Substitutions in a nanobody designed against cystatin B

The target, cystatin B from Sauria: MLCGGTSAARPATKETQQMADEVKPQLEEKEGKKFDVFTAVEFKTQVVAGTNYFIKVHVGNDEFMHLRVFRSLPHENKPLSLHSYQSSKTKHDELAFF

The starting nanobody, which was the binder: QVQLQESGGGLVQAGGSLRLSCTTSGLTYPINDLSWFRQAPGEEREFVGAIETIIERTDYADSVKGRFTISRDNAKNTFYLQMNSLKTEDTAVYYCAARLFGKNPRESNQLYWGQGTQVTVSS

Structure prediction before any mutation:
């Protein structure tokens, strides 16, 4: 869905992977496990007061997760945060806004 | 050592234009976003605008929307603030500030500041 302030899916970049890696410990805490495979493959964005990044991440064994990561505006002094996520996805499950 | 250096400040008449530069060096991680702030005498430092580097989305304070534009020249490790239709209220010291990616969100939230460049708009 493309609305004002939203984007189509784009291939992950090294910067997208860096963002995913920064919030990986938050995800591991919530899941109660470590991920040995954690490869961002694509992402979408949504404009808010800041930016929500919806990142599709390959976690091995043909399993994917979708992460919602919030990046605040710089003057708000808030670190990147993992807002929510969806597990048990496949490579064919399209990113959605959630 | 991460370093940001502003340049391009000066005296300009109201209605005029000026382009500021912020040159970056010594980066240990790529820049996540770069922001411009300004501070007039006796005032608190105020947000002017920012560009994030993943999709180069820009955001601006309401007071400068439509007049100021942030852009990037990746080959020169330089960000720009193009200031058009300047008003006397735009007189301030302008600072660039960057957040880098890092190994965790707390480290990547650290702002690195430049030294500032004076912009003076006369009527």
């Amino acid at each position: 869905m493309l609305c004002g302030g939203t984007s189509a899916a784009r291939p992950a970049t090294k910067e997208t992977q860096q963002m995913a890696d920064e919030v990986k410990p938050q995800l591991e805490e919530k899941e109660g496990k470590k991920f040995d495979v954690f490869t961002a493959v694509e992402f979408k964005t949504q404009v808010v007061a800041g930016t929500n990044y919806f990142i599709k991440v390959h976690v091995g064994n043909d399993e994917f997760m979708h992460l919602r990561v919030f990046r605040s505006l710089p003057h708000e002094n808030k670190p990147l945060s993992l807002h929510s996520y969806q597990s048990s996805k496949t490579k064919h499950d399209e990113l959605a806004f959630f | 050592q991460v370093q940001l250096q502003e340049s391009g400040g000066g005296l300009v008449q109201a209605g005029g234009s000026l382009r500021l530069s912020c040159t970056t060096s010594g980066l240990t991680y790529p820049i996540n976003d770069l922001s411009w702030f300004r501070q007039a005498p006796g005032e608190e430092r105020e947000f002017v605008g920012a560009i994030e580097t993943i999709i180069e989305r820009t955001d601006y304070a309401d007071s400068v929307k439509g007049r100021f534009t942030i852009s990037r020249d990746n080959a020169k490790n330089t960000f720009y603030l193009q200031m058009n239709s300047l008003k006397t209220e735009d007189t301030a010291v302008y600072y660039c500030a960057a957040r880098l990616f890092g190994k965790n969100p707390r480290e990547s939230n650290q702002l690195y500041w430049g030294q500032g460049t004076q912009v003076t708009v006369s009527s």

The site comprised a target helix bearing E15, Q18, M19 and E22, strands bearing F43, T45, Y53 and R71, and loops around G50 and from S72 to L80. The binder's CDR1 met the helix and R71, CDR2 lay across the strands, and CDR3 reached the helix and the longer loop. Residues are numbered sequentially along each chain, not by an antibody scheme.

All structures and binding effects were computed, and none was measured. Each variant was made from, and compared with, the best design so far, called the template.

1. The predicted interaction between the target and the I54L/I55N/S108A variant suffered greatly, and no reliable pose emerged. In the template, I54 and I55 of CDR2 shared a patch around target F43, while S108 hydrogen-bonded to target E22. Altered shape, added polarity or the missing hydroxyl could each have been responsible.

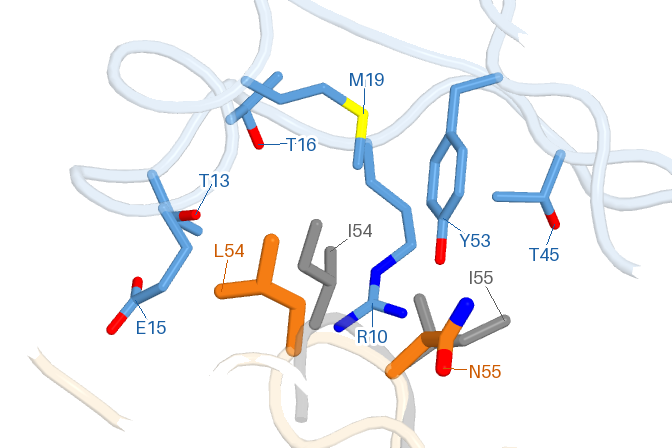
I54L and I55N laid onto the template's pose near target M19, T45 and Y53, with old side chains gray, new ones orange and target residues blue. Only one of the repeated predictions is pictured each time, with dashes for its possible hydrogen bonds; a bond that most other predictions lack is treated as absent in the text.

2. In the R57H/N104I variant, predicted recognition of the target was far poorer than in the template. Binder R57 had hydrogen-bonded to target T51 and the G50 backbone, whereas N104 only grazed target E22. That made R57H the likelier cause, although the variant could not be placed with confidence.

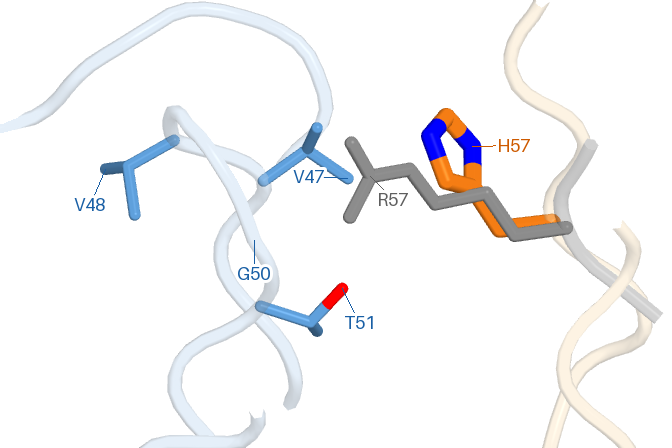
R57H beside target V47, V48, G50 and T51.

3. What N32S/T53S/N109L did to predicted binding was essentially nothing. Binder S32 still hydrogen-bonded to target R71, and S53 had only marginal contact. L109 gave up a hydrogen bond to target N77 but packed along N77 to P79. Gains and losses may have balanced, and the template stayed.

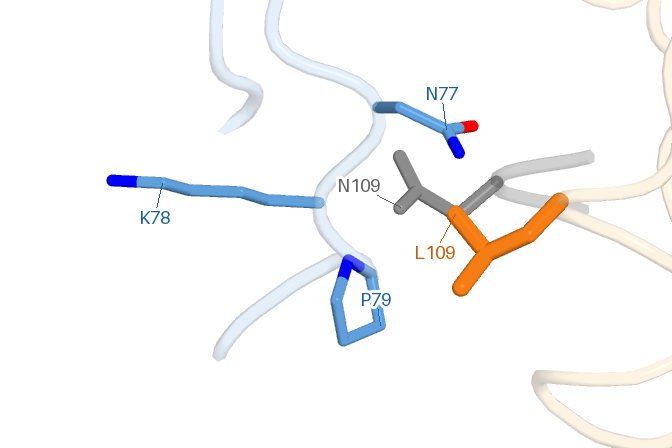
N109L beside target N77, K78 and P79.

4. The modelled interaction made by the P30A variant gained strength over the template. This CDR1 proline had no steady contact, but alanine formed a backbone hydrogen bond to target Q18, plausibly using the amide hydrogen that proline lacks. Binder T53 also gained a backbone hydrogen bond to target R71. This variant became the template.

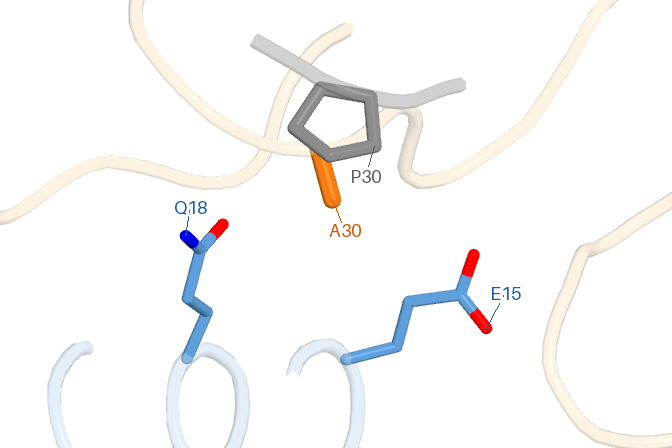
P30A beside target E15 and Q18.

5. Under R57H alone, predicted affinity moved downward. Histidine still packed against target V47 but lost arginine's hydrogen bonds to T51 and the backbone of V48 and G50, probably for lack of reach. CDR1 also lost contacts with target Q18.

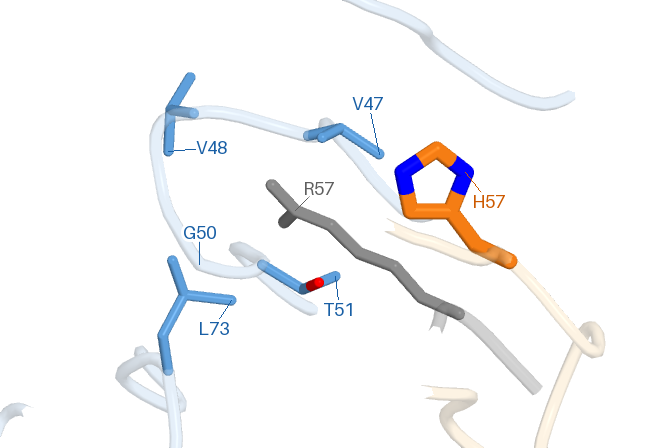
R57H among target V47, V48, G50, T51 and L73.

6. The predicted interaction with the E52D variant suffered. Aspartate kept the salt bridge from CDR2 to target R71 but lost the hydrogen bond to T51, and CDR1 contacts with target Q18 again disappeared. The shorter side chain may have pulled the binder into a less favorable position.

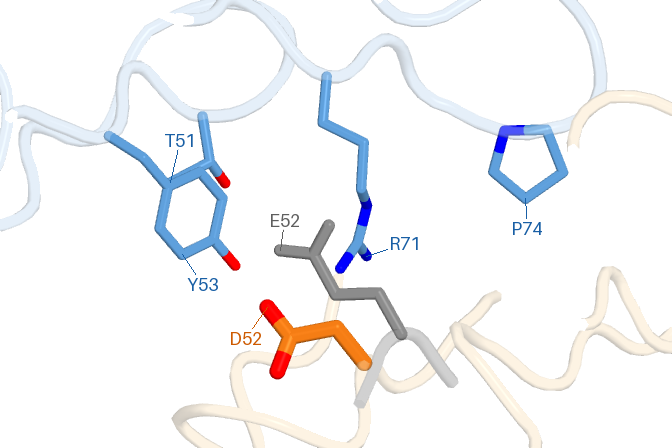
E52D near target T51, Y53, R71 and P74.

7. In the K103Y variant, computed recognition was about equal to the template's. Lysine only brushed target P25, and tyrosine brushed D21 and P25. This CDR3 position seemed too peripheral to profit from a ring, and the substitution was not kept.

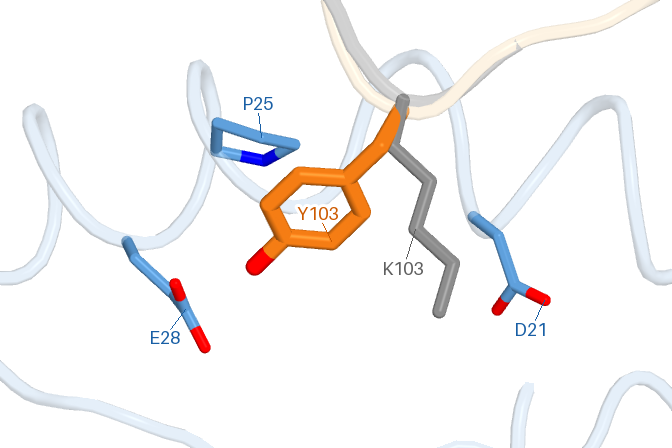
K103Y near target D21, P25 and E28.

8. What D33L/F101W/N109G did to predicted binding was reduce it sharply. Binder L33 still rested on target P74. W101 kept target Q18, M19 and L80 but exchanged E15 for R71, while G109 lost the packing on target P79. The larger ring may have fitted poorly, but its effect was not isolated.

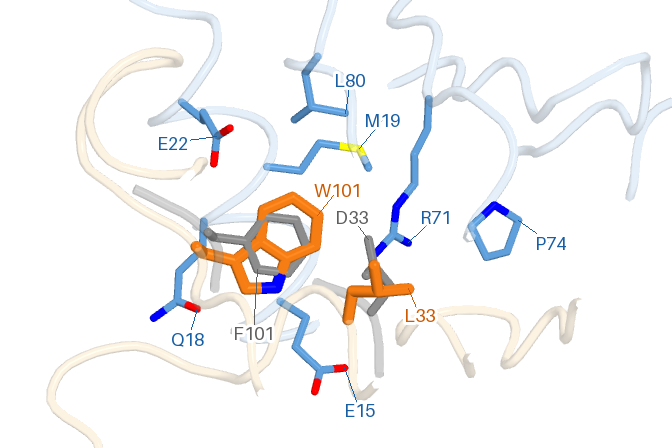
F101W and D33L near target Q18, M19, R71, P74 and L80.

9. The modelled interaction made by the Y29L variant kept roughly the template's strength. Both side chains packed against target Q18, suggesting that this CDR1 contact needed neither a ring nor a hydroxyl. The template was unchanged.

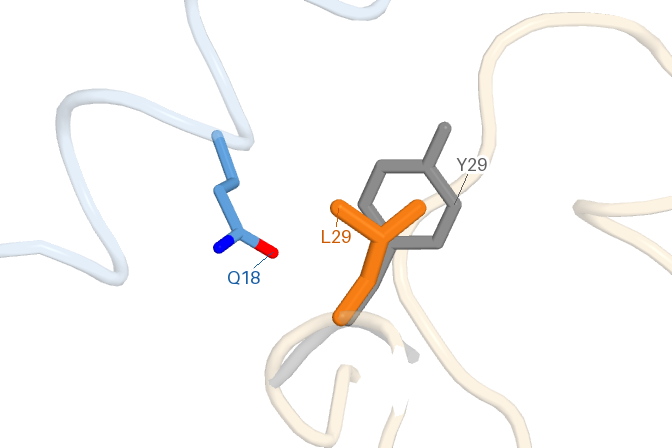
Y29L beside target Q18.

10. Under S108R, predicted affinity fell steeply. Serine's hydrogen bond to target E22 became a salt bridge, but binder I54 lost its packing on target M19. Arginine's bulk may have disturbed the fit along the helix, outweighing the attraction between the charges.

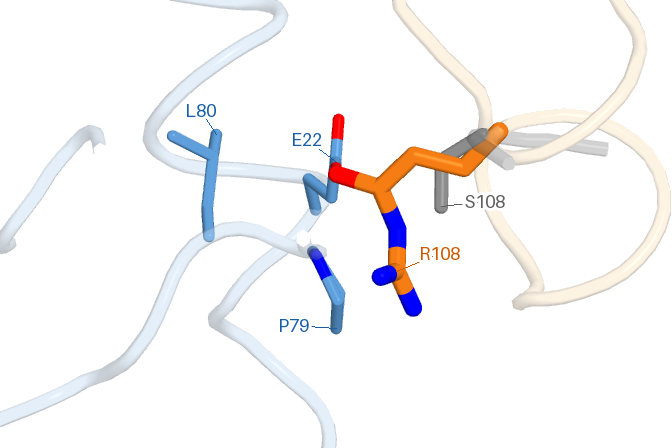
S108R near target E22, P79 and L80.

11. The predicted interaction with the I54Y/I55E/R57L variant suffered severely, leaving no dependable pose. CDR2 received a large ring where isoleucine had fitted against target M19, F43 and Y53, a charge beside target T45, and a leucine unable to make arginine's hydrogen bonds. Any of these could have done harm.

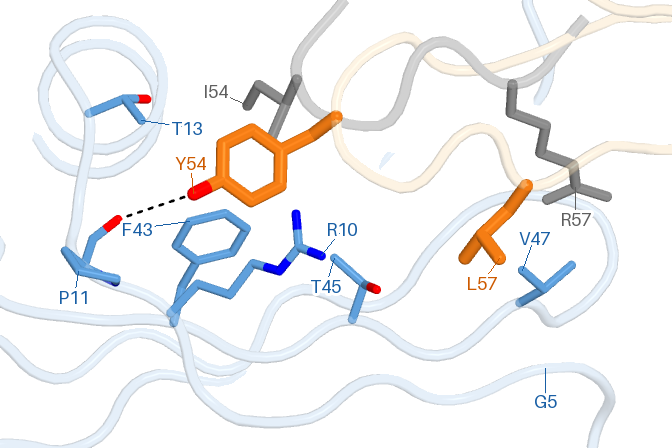
I54Y and R57L with target R10, F43, T45 and V47.

12. In the A50Y variant, predicted recognition was on a par with the template's. Tyrosine added target L73 to alanine's contact with P74, but the pose shifted and CDR1 lost backbone hydrogen bonds to target Q18 and R71. These changes may have cancelled, and A50 stayed.

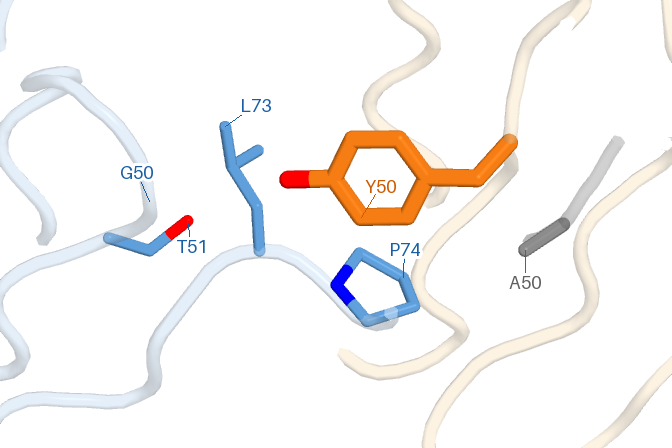
A50Y near target G50, T51, L73 and P74.

13. What N32D/N109G did to predicted binding was weaken it greatly, with no convincing pose. Binder N32 had hydrogen-bonded to target R71, and N109 had packed on target P79. Aspartate would seem to suit arginine, so suspicion fell on glycine, which also appeared in variant 8 and might loosen CDR3. Neither substitution was tested alone.

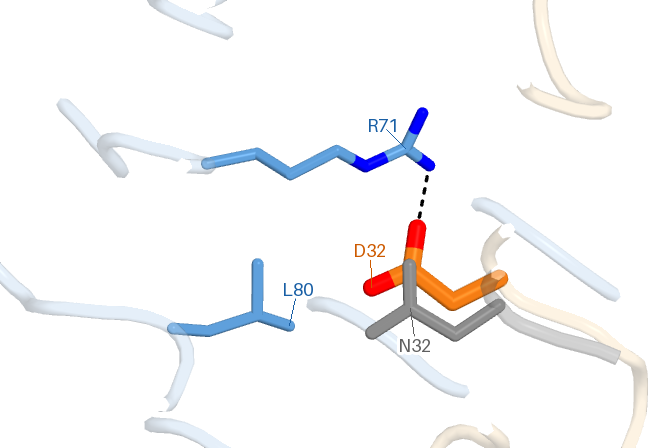
N32D near target R71 and L80.

14. The modelled interaction made by the R99L/F101N variant lost much of the template's strength, and its pose was uncertain. Leucine could not replace the hydrogen bond from binder R99 to the backbone of target K78. Asparagine put a small polar group where F101 had covered target M19 and L80. Both CDR3 changes plausibly contributed.

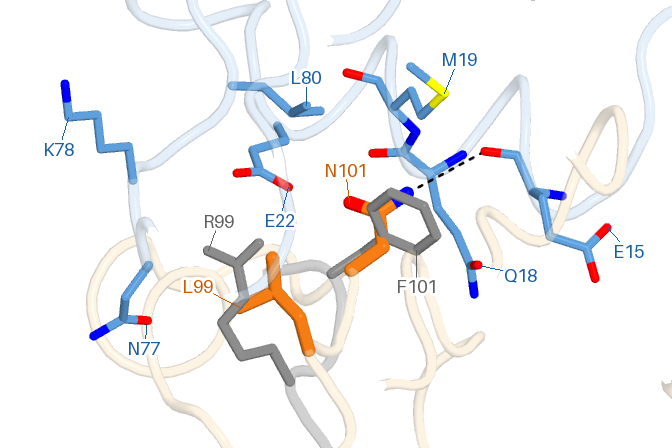
F101N and R99L near target Q18, M19, N77, K78 and L80.

15. Under D33T/T53S/I55V, predicted affinity moved upward. Binder T33 kept the contact with target P74, S53 kept the hydrogen bonds to target R71, and V55 packed on target Y53 where isoleucine had touched T45. Binder D59 gained packing on target P74 and a hydrogen bond to H75. Smaller CDR2 side chains may have allowed a closer fit, but no single substitution could be credited. All were carried into the new template.

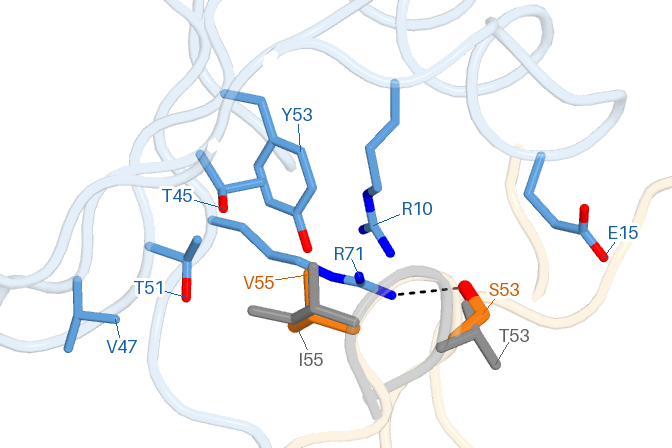
T53S and I55V near target T45, Y53 and R71.

16. The predicted interaction with the Y29F/E52Q variant benefited. Binder F29 packed on target Q18 as tyrosine had. Q52 stayed against target R71 and P74, trading the salt bridge for a hydrogen bond to the S72 backbone. Glutamine keeps glutamate's reach and can donate a hydrogen bond, which may have helped, though F29 could share the credit. This variant became the template.

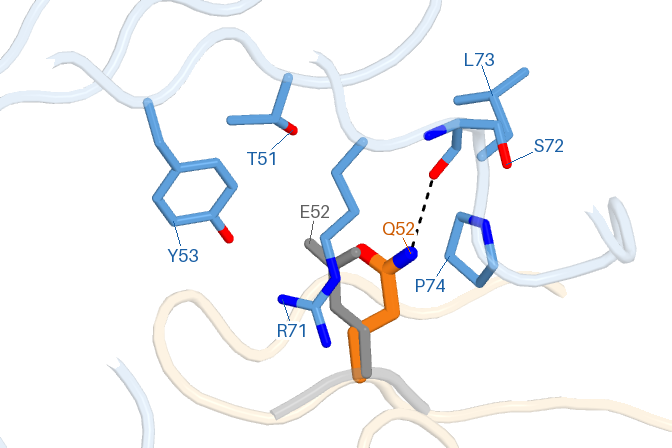
E52Q near target R71, S72 and P74.

17. In the F101L variant, predicted recognition was far poorer than in the template. Leucine retained target Q18, M19 and L80 but no longer reached E15. Hydrophobicity alone seemed insufficient here, and the breadth of the flat phenyl ring probably mattered.

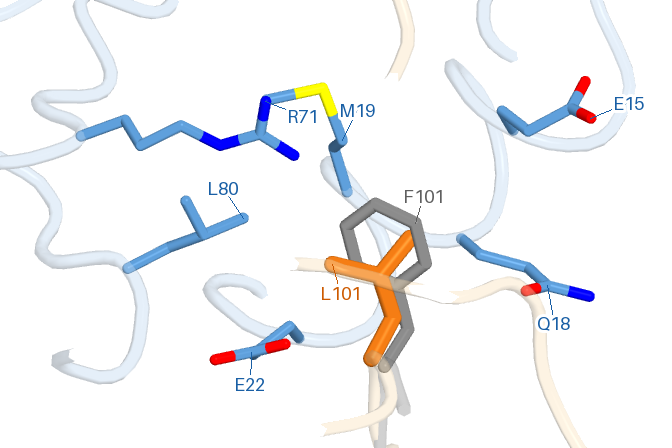
F101L near target E15, Q18, M19 and L80.

18. What D59N did to predicted binding was reduce it. Asparagine still packed on target P74 and H75 and hydrogen-bonded to the histidine side chain, but the bond to the H75 backbone was lost. A carboxylate, accepting through both oxygens, probably suited this loop better.

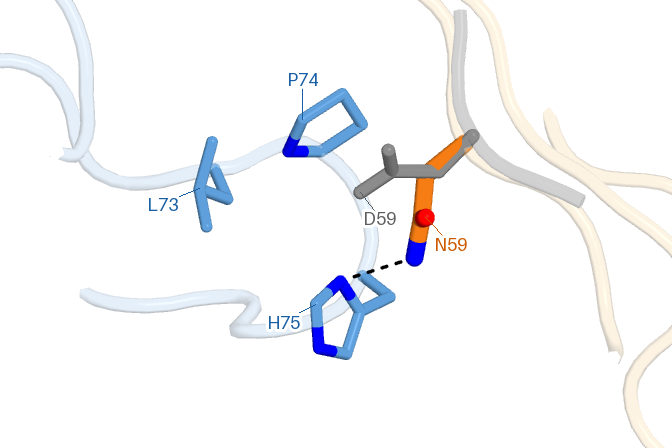
D59N beside target L73, P74 and H75.

The best design overall was variant 16, which carried Y29F/P30A/D33T/E52Q/T53S/I55V. It had a confidently modelled interface and was predicted to bind far better than the starting nanobody.

Its sequence: QVQLQESGGGLVQAGGSLRLSCTTSGLTFAINTLSWFRQAPGEEREFVGAIQSIVERTDYADSVKGRFTISRDNAKNTFYLQMNSLKTEDTAVYYCAARLFGKNPRESNQLYWGQGTQVTVSS

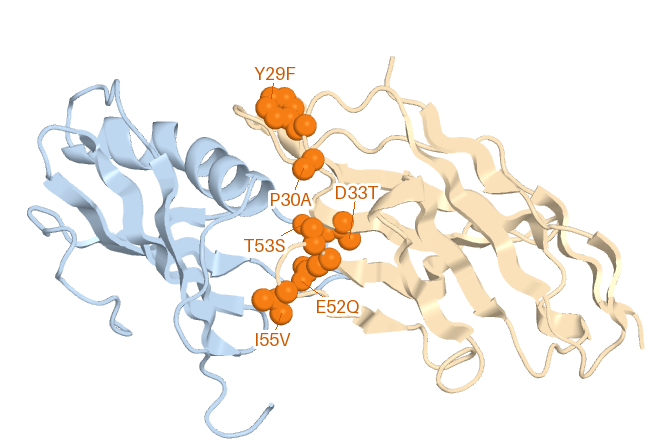
The final complex, with the target pale blue, the binder pale orange and side chains that differ from the start as orange spheres.

Against the target's helix, the predictions favored phenylalanine at binder position 101, covering E15, Q18, M19 and L80, and alanine over proline at 30, with its backbone free to bond to Q18. Binder I54 remained against target M19, F43 and Y53, although its replacements were tried only in combination. Around target R71, the favored design used neutral polar residues, N32, Q52 and S53, and needed no salt bridge. For the target's loops, the predictions favored a long arginine at binder position 57, bonding to G50 and T51, and aspartate at 59, bonding to H75.

Binder positions 29, 50 and 103 tolerated the alternatives tried. The predictions argued against shortening 52 or 57, removing the charge at 59, replacing the ring at 101 with leucine, or exchanging the small serine at 108 for arginine, even with target E22 there to pair with it.